The starting design is an antibody Fv that lies across the helices of its target, the UPF0342 protein SAMN02745134_01319 from Clostridiaceae. Every structure and outcome here comes from a computational prediction of the interface, with nothing measured in a lab.

Target sequence: MDNVYDKAHELAKVLKSYPEVSEYREASEKIKNNADAQKIIEDFRKIQFEAYNEQMEKKQLSEDTKKKFENISNIISMNQDVAQFLTAEQKFSIIWQDIIKILTDSIGLDLNFGMK

Starting design: VH: QITLKESGPTLVKPTQTLTLTCTVSGFSSINDLFHWIRQPPGKALEWLGVIQGDIMEKYNAAFMSRLTITKDNSKNQVVLTMNNMDPVDTATYYCARSFTLLSPLIYWGQGTLVTVSS VL: DIQMTQSPSSLSASVGDRVTITCKASQDINNKLAWYQQKPGKAPKLLIYDASSRFTGVPDRFSGSGYGTDFTFTISSLQPEDIATYFCQQTNSYPWTFGQGTKLEIK

In silico complex, binder last:
Amino acid sequence: MDNVYDKAHELAKVLKSYPEVSEYREASEKIKNNADAQKIIEDFRKIQFEAYNEQMEKKQLSEDTKKKFENISNIISMNQDVAQFLTAEQKFSIIWQDIIKILTDSIGLDLNFGMK
Amino acid sequence: QITLKESGPTLVKPTQTLTLTCTVSGFSSINDLFHWIRQPPGKALEWLGVIQGDIMEKYNAAFMSRLTITKDNSKNQVVLTMNNMDPVDTATYYCARSFTLLSPLIYWGQGTLVTVSS
Amino acid sequence: DIQMTQSPSSLSASVGDRVTITCKASQDINNKLAWYQQKPGKAPKLLIYDASSRFTGVPDRFSGSGYGTDFTFTISSLQPEDIATYFCQQTNSYPWTFGQGTKLEIK
């Protein structure tokens, strides 16, 4: 009979060499020792978090938040390593969300029970 | 898998409005960019426009008077509306996805041919 | 708008040949140029971005170079499966613009 942890290790083995995972790893290494690139990414994540909260609370973005996105987007477009990293991160996030959805749909539990 | 698929009419009469829907697989963030591009038979690709969540949209000036791009987040759909179609608008229409501003188009739909004729 | 001028418009070569295609931008686009392969009835496939970066899974025989306004795409040793139309695109600014394409055929 299959052990659930054995199957998790099998999935991890496949994911380790999956193209989107490899791309994300490689892009992360290019950023790892670049303080200027890391600062741009940090600023971008702060703006993403602000935008996420505004959408959840107000269902729309303020003009100030849209302006912040325009400014940081232009900066990102001029930094190839940052643009590549953020692209790889989003591609990985899509794959990861698909995997989580497969698991959650299959087990039939409401893992968010008691939340909103 | 990251996929996009265009759907809509394949034949439109002159002066009619074209509506095409791009169904996008996978999680969409506020930062994702969705483009419409068309290719007239035997000619170069023409970029029509882009939408990035609620942040911005941009249109090719050659089309902007009759072109609207919208996104329905609840359905994961990006919709192209183009008014006053003309036989010169006959083309294969593609939707495509990128993840940062001005980054290359990595994921394309298969395209849908739209013929505009009487 | 930034005009992209591609040459030649068509090209016939033998398997194993080195193939070179050029693309000129009407103004400085730094390294913001992509190369695509398109086979009949199919969507374009990204090969090269940022002038010289090979996209994932693209064979080593495909390469690109250039900066500013003058760009070159090279297939180092032509293979039978490389029959397609190749075109450049500037990604420097909207509206994005494309070259007219180079139809590549094998003798």

Binder residues carry the label VH or VL and are numbered sequentially along each chain; all others belong to the target. VH supplies most of the packing, with VH Phe99 against target Thr87, Gln90, Lys91 and Ile94, and VH Ile30 and VH Ile55 against target Phe69. VL adds hydrogen bonds to target Glu23, Ser77, Gln80 and Gln84. Each variant is built on and compared with the template, the best design so far.

Q: What does VL Phe55Glu do in CDR-L2?

A: Predicted binding is stronger, and this variant becomes the template. The phenylalanine has no steady contact, whereas the glutamate forms a salt bridge with target Lys91. That attraction apparently outweighs the like charge of nearby target Glu23.

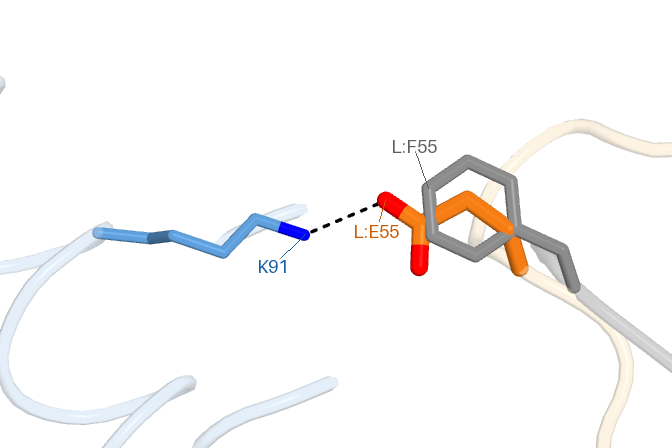
VL Phe55Glu beside target Lys91, with the old side chain gray, the new one orange and the target blue. Only one of the repeated predictions is pictured each time, with dashes for its possible hydrogen bonds; a bond that most other predictions lack is treated as absent in the text.

Q: What follows from VH Asn31Ser in CDR-H1 with VH Asp54Trp in CDR-H2?

A: Predicted binding is about the same, so the template stays. The serine keeps target Phe44 and adds Phe69, while the tryptophan turns glancing contacts into packing against Gln55 and Leu61, with a hydrogen bond to Gln55. VH Ile30 loses Leu61, which may offset these gains.

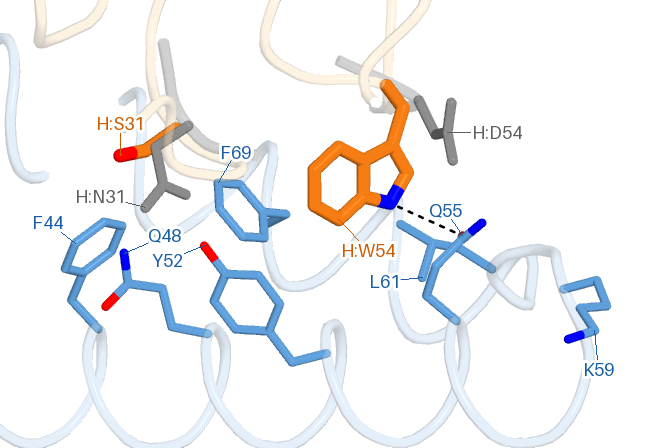
VH Asn31Ser and VH Asp54Trp near target Phe44, Gln55, Leu61 and Phe69.

Q: How does VH Phe99Leu fare in CDR-H3?

A: It gives weaker predicted binding and is dropped. The ring spans target Thr87, Gln90, Lys91 and Ile94, but leucine reaches only Gln90, and VL Tyr49 also loses Gln84. A broad aromatic face seems to cover this stretch of helix better.

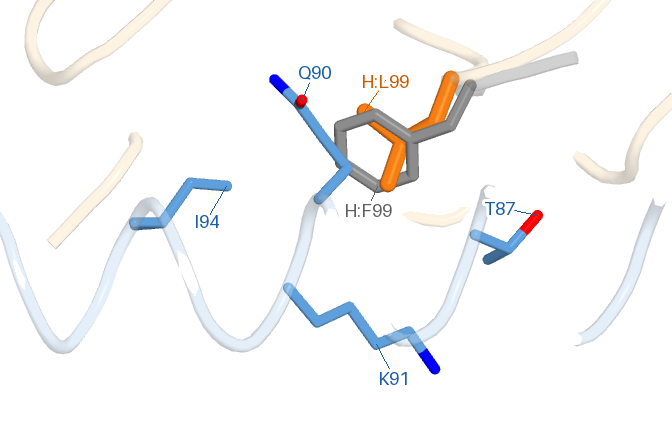
VH Phe99Leu with target Thr87, Gln90, Lys91 and Ile94.

Q: And VL Lys32Asn, in CDR-L1?

A: Predicted binding is much weaker, and the lysine stays. In the template it hydrogen-bonds to the backbone of target Ser77, which the shorter asparagine may not reach. The variant cannot be placed reliably on the target, so its contacts are unknown.

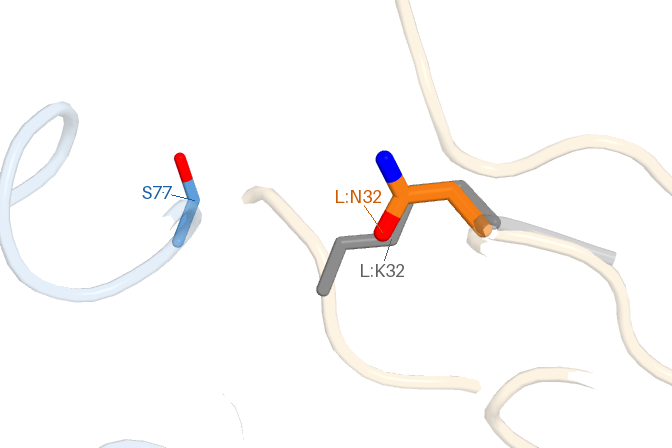
VL Lys32Asn, overlaid on the template's pose, beside target Ser77.

Q: Suppose VH Phe27Tyr and VH Asp32Ser in CDR-H1 join VH Arg97His in CDR-H3?

A: Predicted binding hardly moves, and the template stands. The tyrosine hydrogen-bonds to target Gln90 and keeps Ile94, but leaves Gln97. The serine gives up the aspartate's bond to Gln90, and the histidine loses a faint contact with Ile94. One bond to Gln90 may simply replace another.

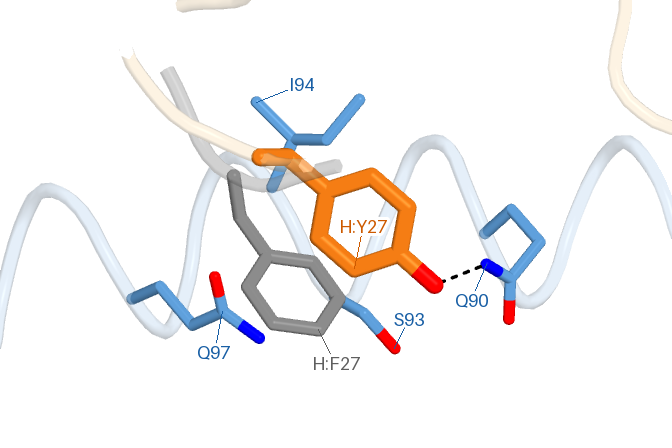
VH Phe27Tyr among target Gln90, Ser93, Ile94 and Gln97.

Q: What about VH Phe27Ser and VH Ile30Phe in CDR-H1, with VL Thr56Met in CDR-L2?

A: Predicted binding is essentially level, and none is kept. The serine trades packing against target Ile94 and Gln97 for a hydrogen bond to Gln97. The new phenylalanine meets Ala51 and Phe69 instead of Leu61, and the methionine exchanges a bond to Glu23 for contact with Glu20.

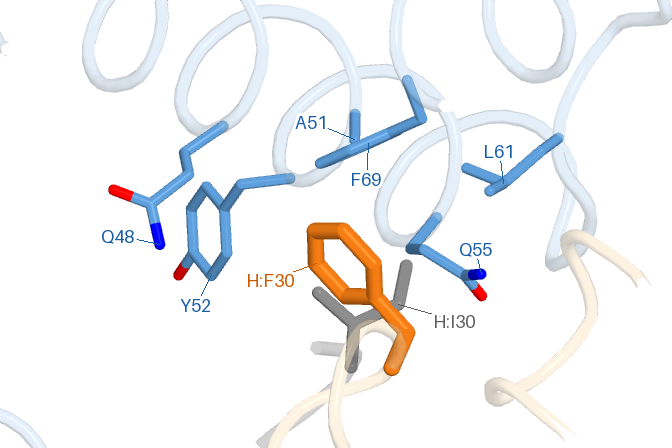
VH Ile30Phe near target Ala51, Gln55, Leu61 and Phe69.

Q: Where do VH Ile55Pro in CDR-H2, VH Leu102Phe in CDR-H3 and VL Glu55Asp lead?

A: They lead to much weaker predicted binding and are discarded. The template's residues contact target Phe69, Ser77 and Lys91, respectively, but the variant has no trustworthy placement. Proline could distort its loop, phenylalanine could crowd, or aspartate could fall short of Lys91; the causes cannot be separated.

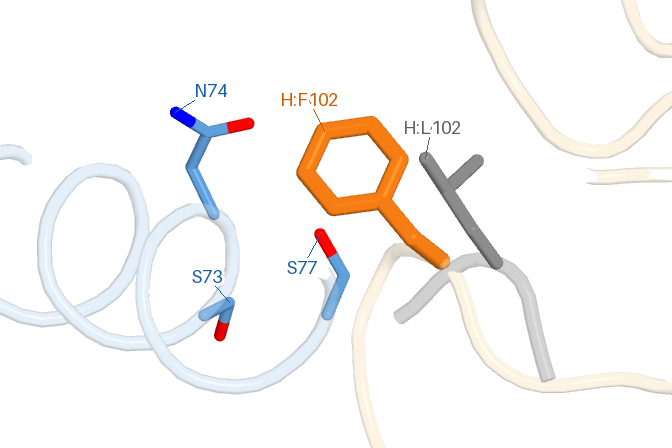
VH Leu102Phe beside target Ser73, Asn74 and Ser77.

Q: What comes of VH Thr100Tyr in CDR-H3, with VL Ser53Thr and VL Glu55Gln in CDR-L2?

A: Predicted binding is weaker, so the template holds. The tyrosine keeps target Ile76 and adds Ala83, and the new threonine preserves the bond to Gln80. Neutral glutamine only grazes Lys91, making the lost salt bridge a plausible cause, though it is not isolated here.

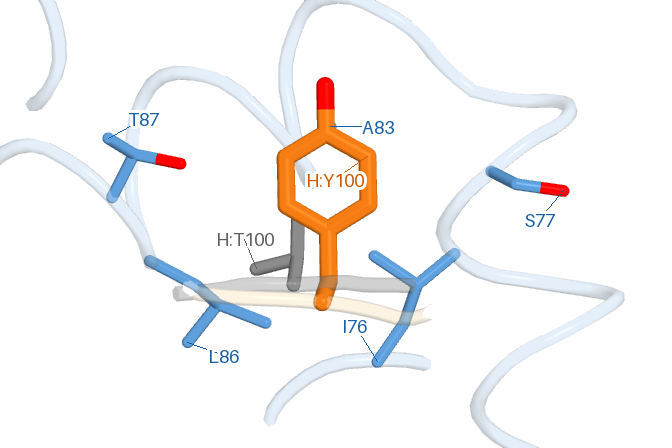
VH Thr100Tyr with target Ile76, Ala83, Leu86 and Thr87.

Q: What happens with VH Gly53Asp in CDR-H2?

A: The variant is set aside, because predicted binding is weaker. Aspartate gains a hydrogen bond to target Gln55 where glycine has no steady contact. Meanwhile Leu61 passes from VH Ile30 to VH Ile55, and VL Asp50 loses Gln80. These shifts do not clearly explain the decline.

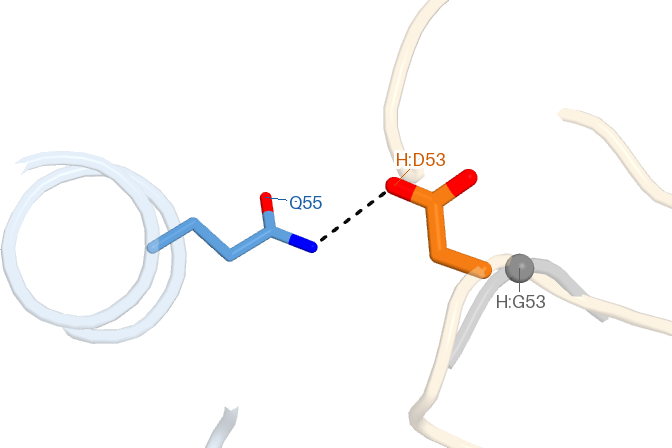
VH Gly53Asp beside target Gln55.

Q: How about VH Phe27Tyr and VH Ile30Arg, together with VL Asp50Ser in CDR-L2?

A: Predicted binding is far weaker, and the template remains. The original residues rest against target Ile94 and Gln97, Leu61, and Gln80, respectively; the variant's position is uncertain. Since the same tyrosine is tolerated earlier, suspicion falls on arginine's charge near nonpolar Leu61, or on the serine.

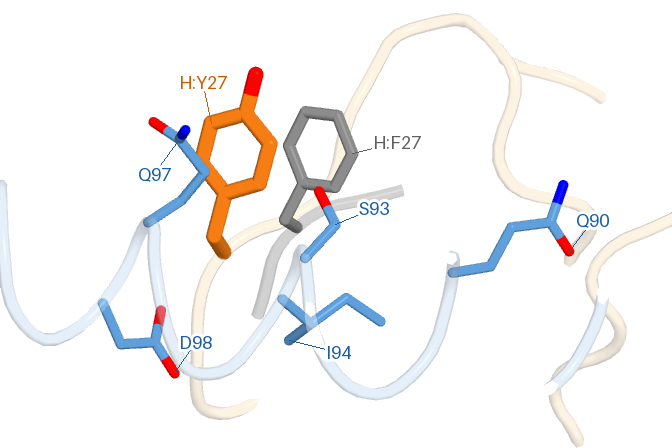
VH Phe27Tyr near target Gln90, Ile94, Gln97 and Asp98.

Q: What if VH Phe27Trp and VH Ile55Tyr come with VH Ile106Arg in CDR-H3?

A: Much weaker predicted binding rules this variant out, and no dependable complex emerges. Larger rings may not fit where the template meets target Ile94, Gln97 and Phe69. Arginine could also repel Lys91, which VH Ile106 touches.

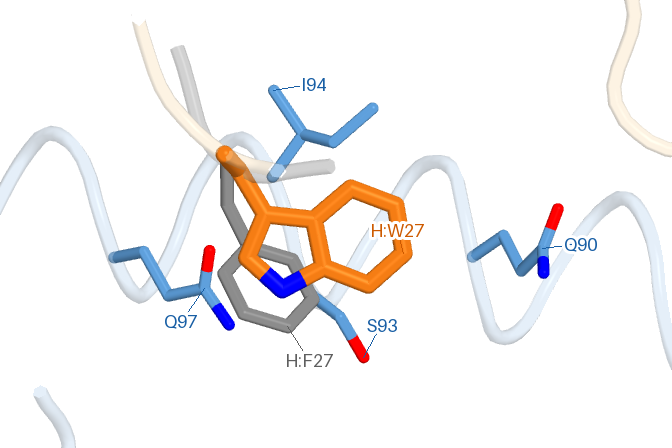
VH Phe27Trp with target Gln90, Ser93, Ile94 and Gln97.

Q: What results from VH Thr100Asn with VL Trp96Tyr in CDR-L3?

A: Predicted binding is stronger, and both changes enter the template. Where threonine leans on target Ile76, the asparagine hydrogen-bonds to Thr87 and the backbone of Ala83, a role suited to an amide. VL Asp50 takes over the bond to Gln84 from VL Tyr49. Neither residue at VL 96 has a steady contact, though an indirect contribution remains possible.

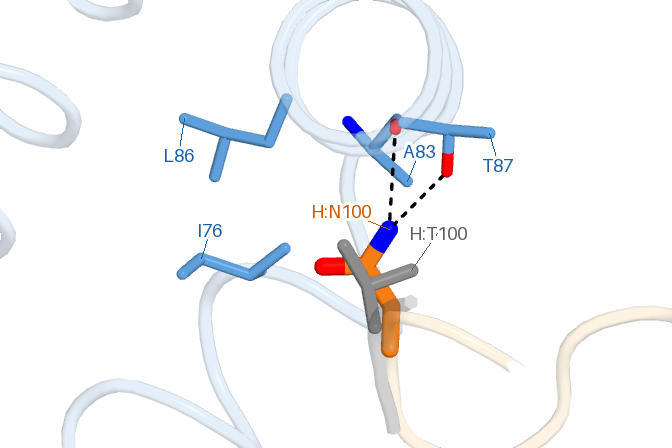
VH Thr100Asn among target Ile76, Ala83, Leu86 and Thr87.

Q: How do VH Phe27His, VH Phe99Met and VL Lys32Asn fare together?

A: Predicted binding is weaker, and none carries forward. Histidine loses target Ser93 and Ile94, and methionine loses Lys91 and Ile94, suggesting a cost to uncovering Ile94. VL Lys32 has no steady contact in this template, and its replacement bonds to Gln80, so that change's effect may depend on context.

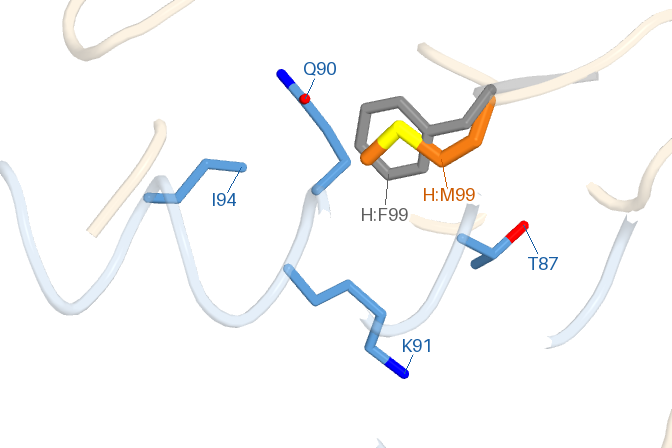
VH Phe99Met beside target Thr87, Gln90, Lys91 and Ile94.

Q: And VH Phe34Asp in CDR-H1, with VH Gly53Asp and VH Ile106Leu?

A: With stronger predicted binding, this becomes the template. VH Asp53 again bonds to target Gln55, VH 34 has no steady contact either way, and VH 106 still only brushes Thr87 and Lys91. VH Ser29 and VH Asn31 replace VH Asp32 in bonding to Gln90, hinting that CDR-H1 settles differently. VH Gly53Asp alone weakens predicted binding in an earlier template, so the credit belongs to the combination.

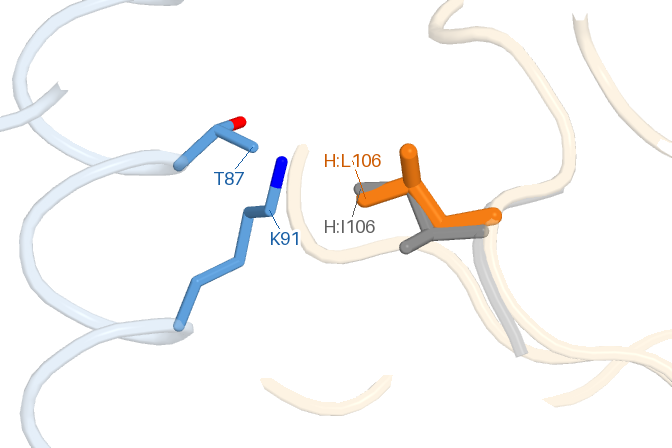
VH Ile106Leu near target Thr87 and Lys91.

Q: What does VH Phe27Ser do alongside VH Tyr107Gly in CDR-H3?

A: Predicted binding is much weaker, and both are dropped. The serine touches target Ile94 and bonds to Gln97, but loses Ser93. Glycine removes the tyrosine's packing against Ile94, VH Phe99 loses Ile94 too, and the CDR-H1 bonds to Gln90 disappear. Thinner aromatic cover around Ile94 is a likely cause.

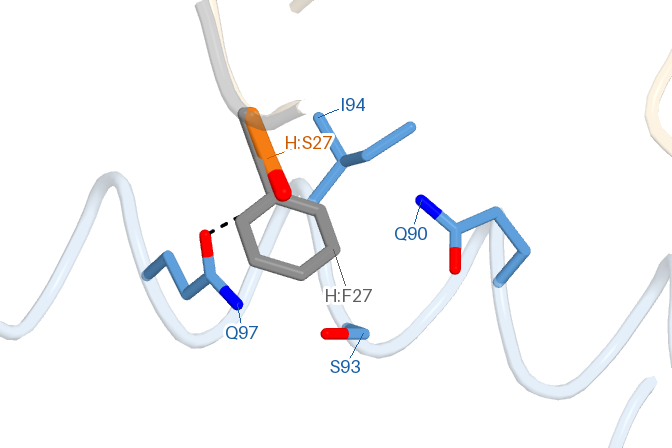
VH Phe27Ser with target Gln90, Ser93, Ile94 and Gln97.

Q: What about VH Asn31Ile, VH Asp54Asn and VH Phe99Thr?

A: Predicted binding is weaker, leaving the template in place. Isoleucine meets target Phe44 but cannot keep the hydrogen bonds to Gln48 and Gln90. The new asparagine retains a backbone bond to Lys66 without the salt bridge, and threonine touches Thr87 instead of Gln90 and Ile94. Any of these losses could contribute.

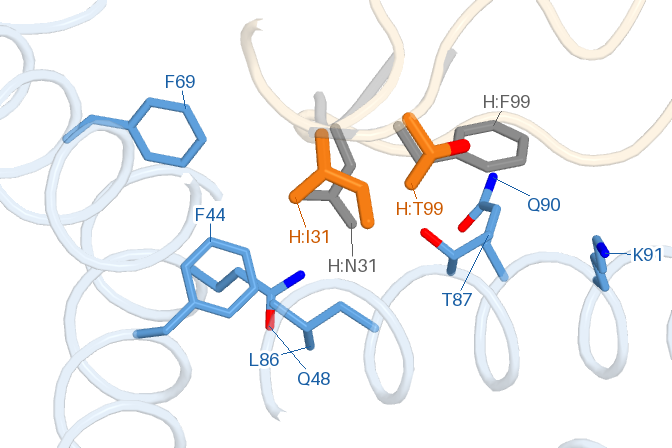
VH Asn31Ile and VH Phe99Thr near target Phe44, Gln48, Thr87 and Gln90.

The best design carries VH Phe34Asp, Gly53Asp, Thr100Asn and Ile106Leu, plus VL Phe55Glu and Trp96Tyr. Its predicted binding is much stronger than the starting design's, and its interface is modelled with confidence.

Final design: VH: QITLKESGPTLVKPTQTLTLTCTVSGFSSINDLDHWIRQPPGKALEWLGVIQDDIMEKYNAAFMSRLTITKDNSKNQVVLTMNNMDPVDTATYYCARSFNLLSPLLYWGQGTLVTVSS VL: DIQMTQSPSSLSASVGDRVTITCKASQDINNKLAWYQQKPGKAPKLLIYDASSRETGVPDRFSGSGYGTDFTFTISSLQPEDIATYFCQQTNSYPYTFGQGTKLEIK

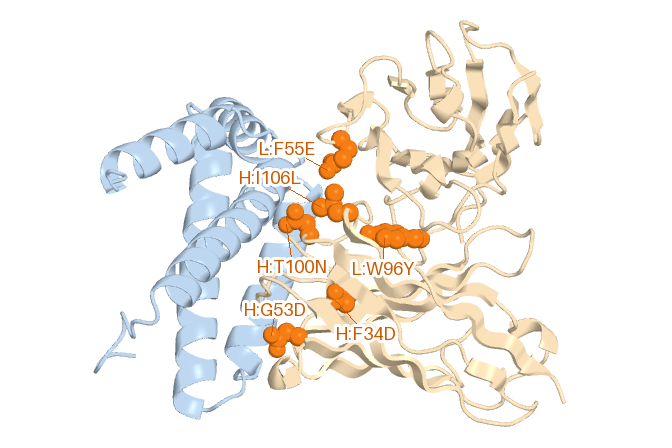
The final complex, with the target pale blue, the binder pale orange and side chains that differ from the start as orange spheres.

Against this target, the predictions favor aromatic cover around Ile94, supplied by VH Phe27, VH Phe99 and VH Tyr107, and a glutamate at VL 55 to pair with Lys91. Single changes support VH Phe99 and VL Glu55 directly, while VH 27 tolerates tyrosine or serine in some combinations.

With less certainty, they favor polar partners around that patch: VH Asn100 for target Ala83 and Thr87, VH Asn31 for Gln48 and Gln90, VH Asp54 for Lys66, and VL Asp50 for Gln84. Isoleucines at VH 30 and VH 55 cover nonpolar Phe69.

The predictions argue against shrinking VH Phe99, removing several rings around target Ile94 together, or neutralizing VL Glu55. They also suggest caution with asparagine at VL 32, arginine at VH 30 or VH 106, and proline or tyrosine at VH 55.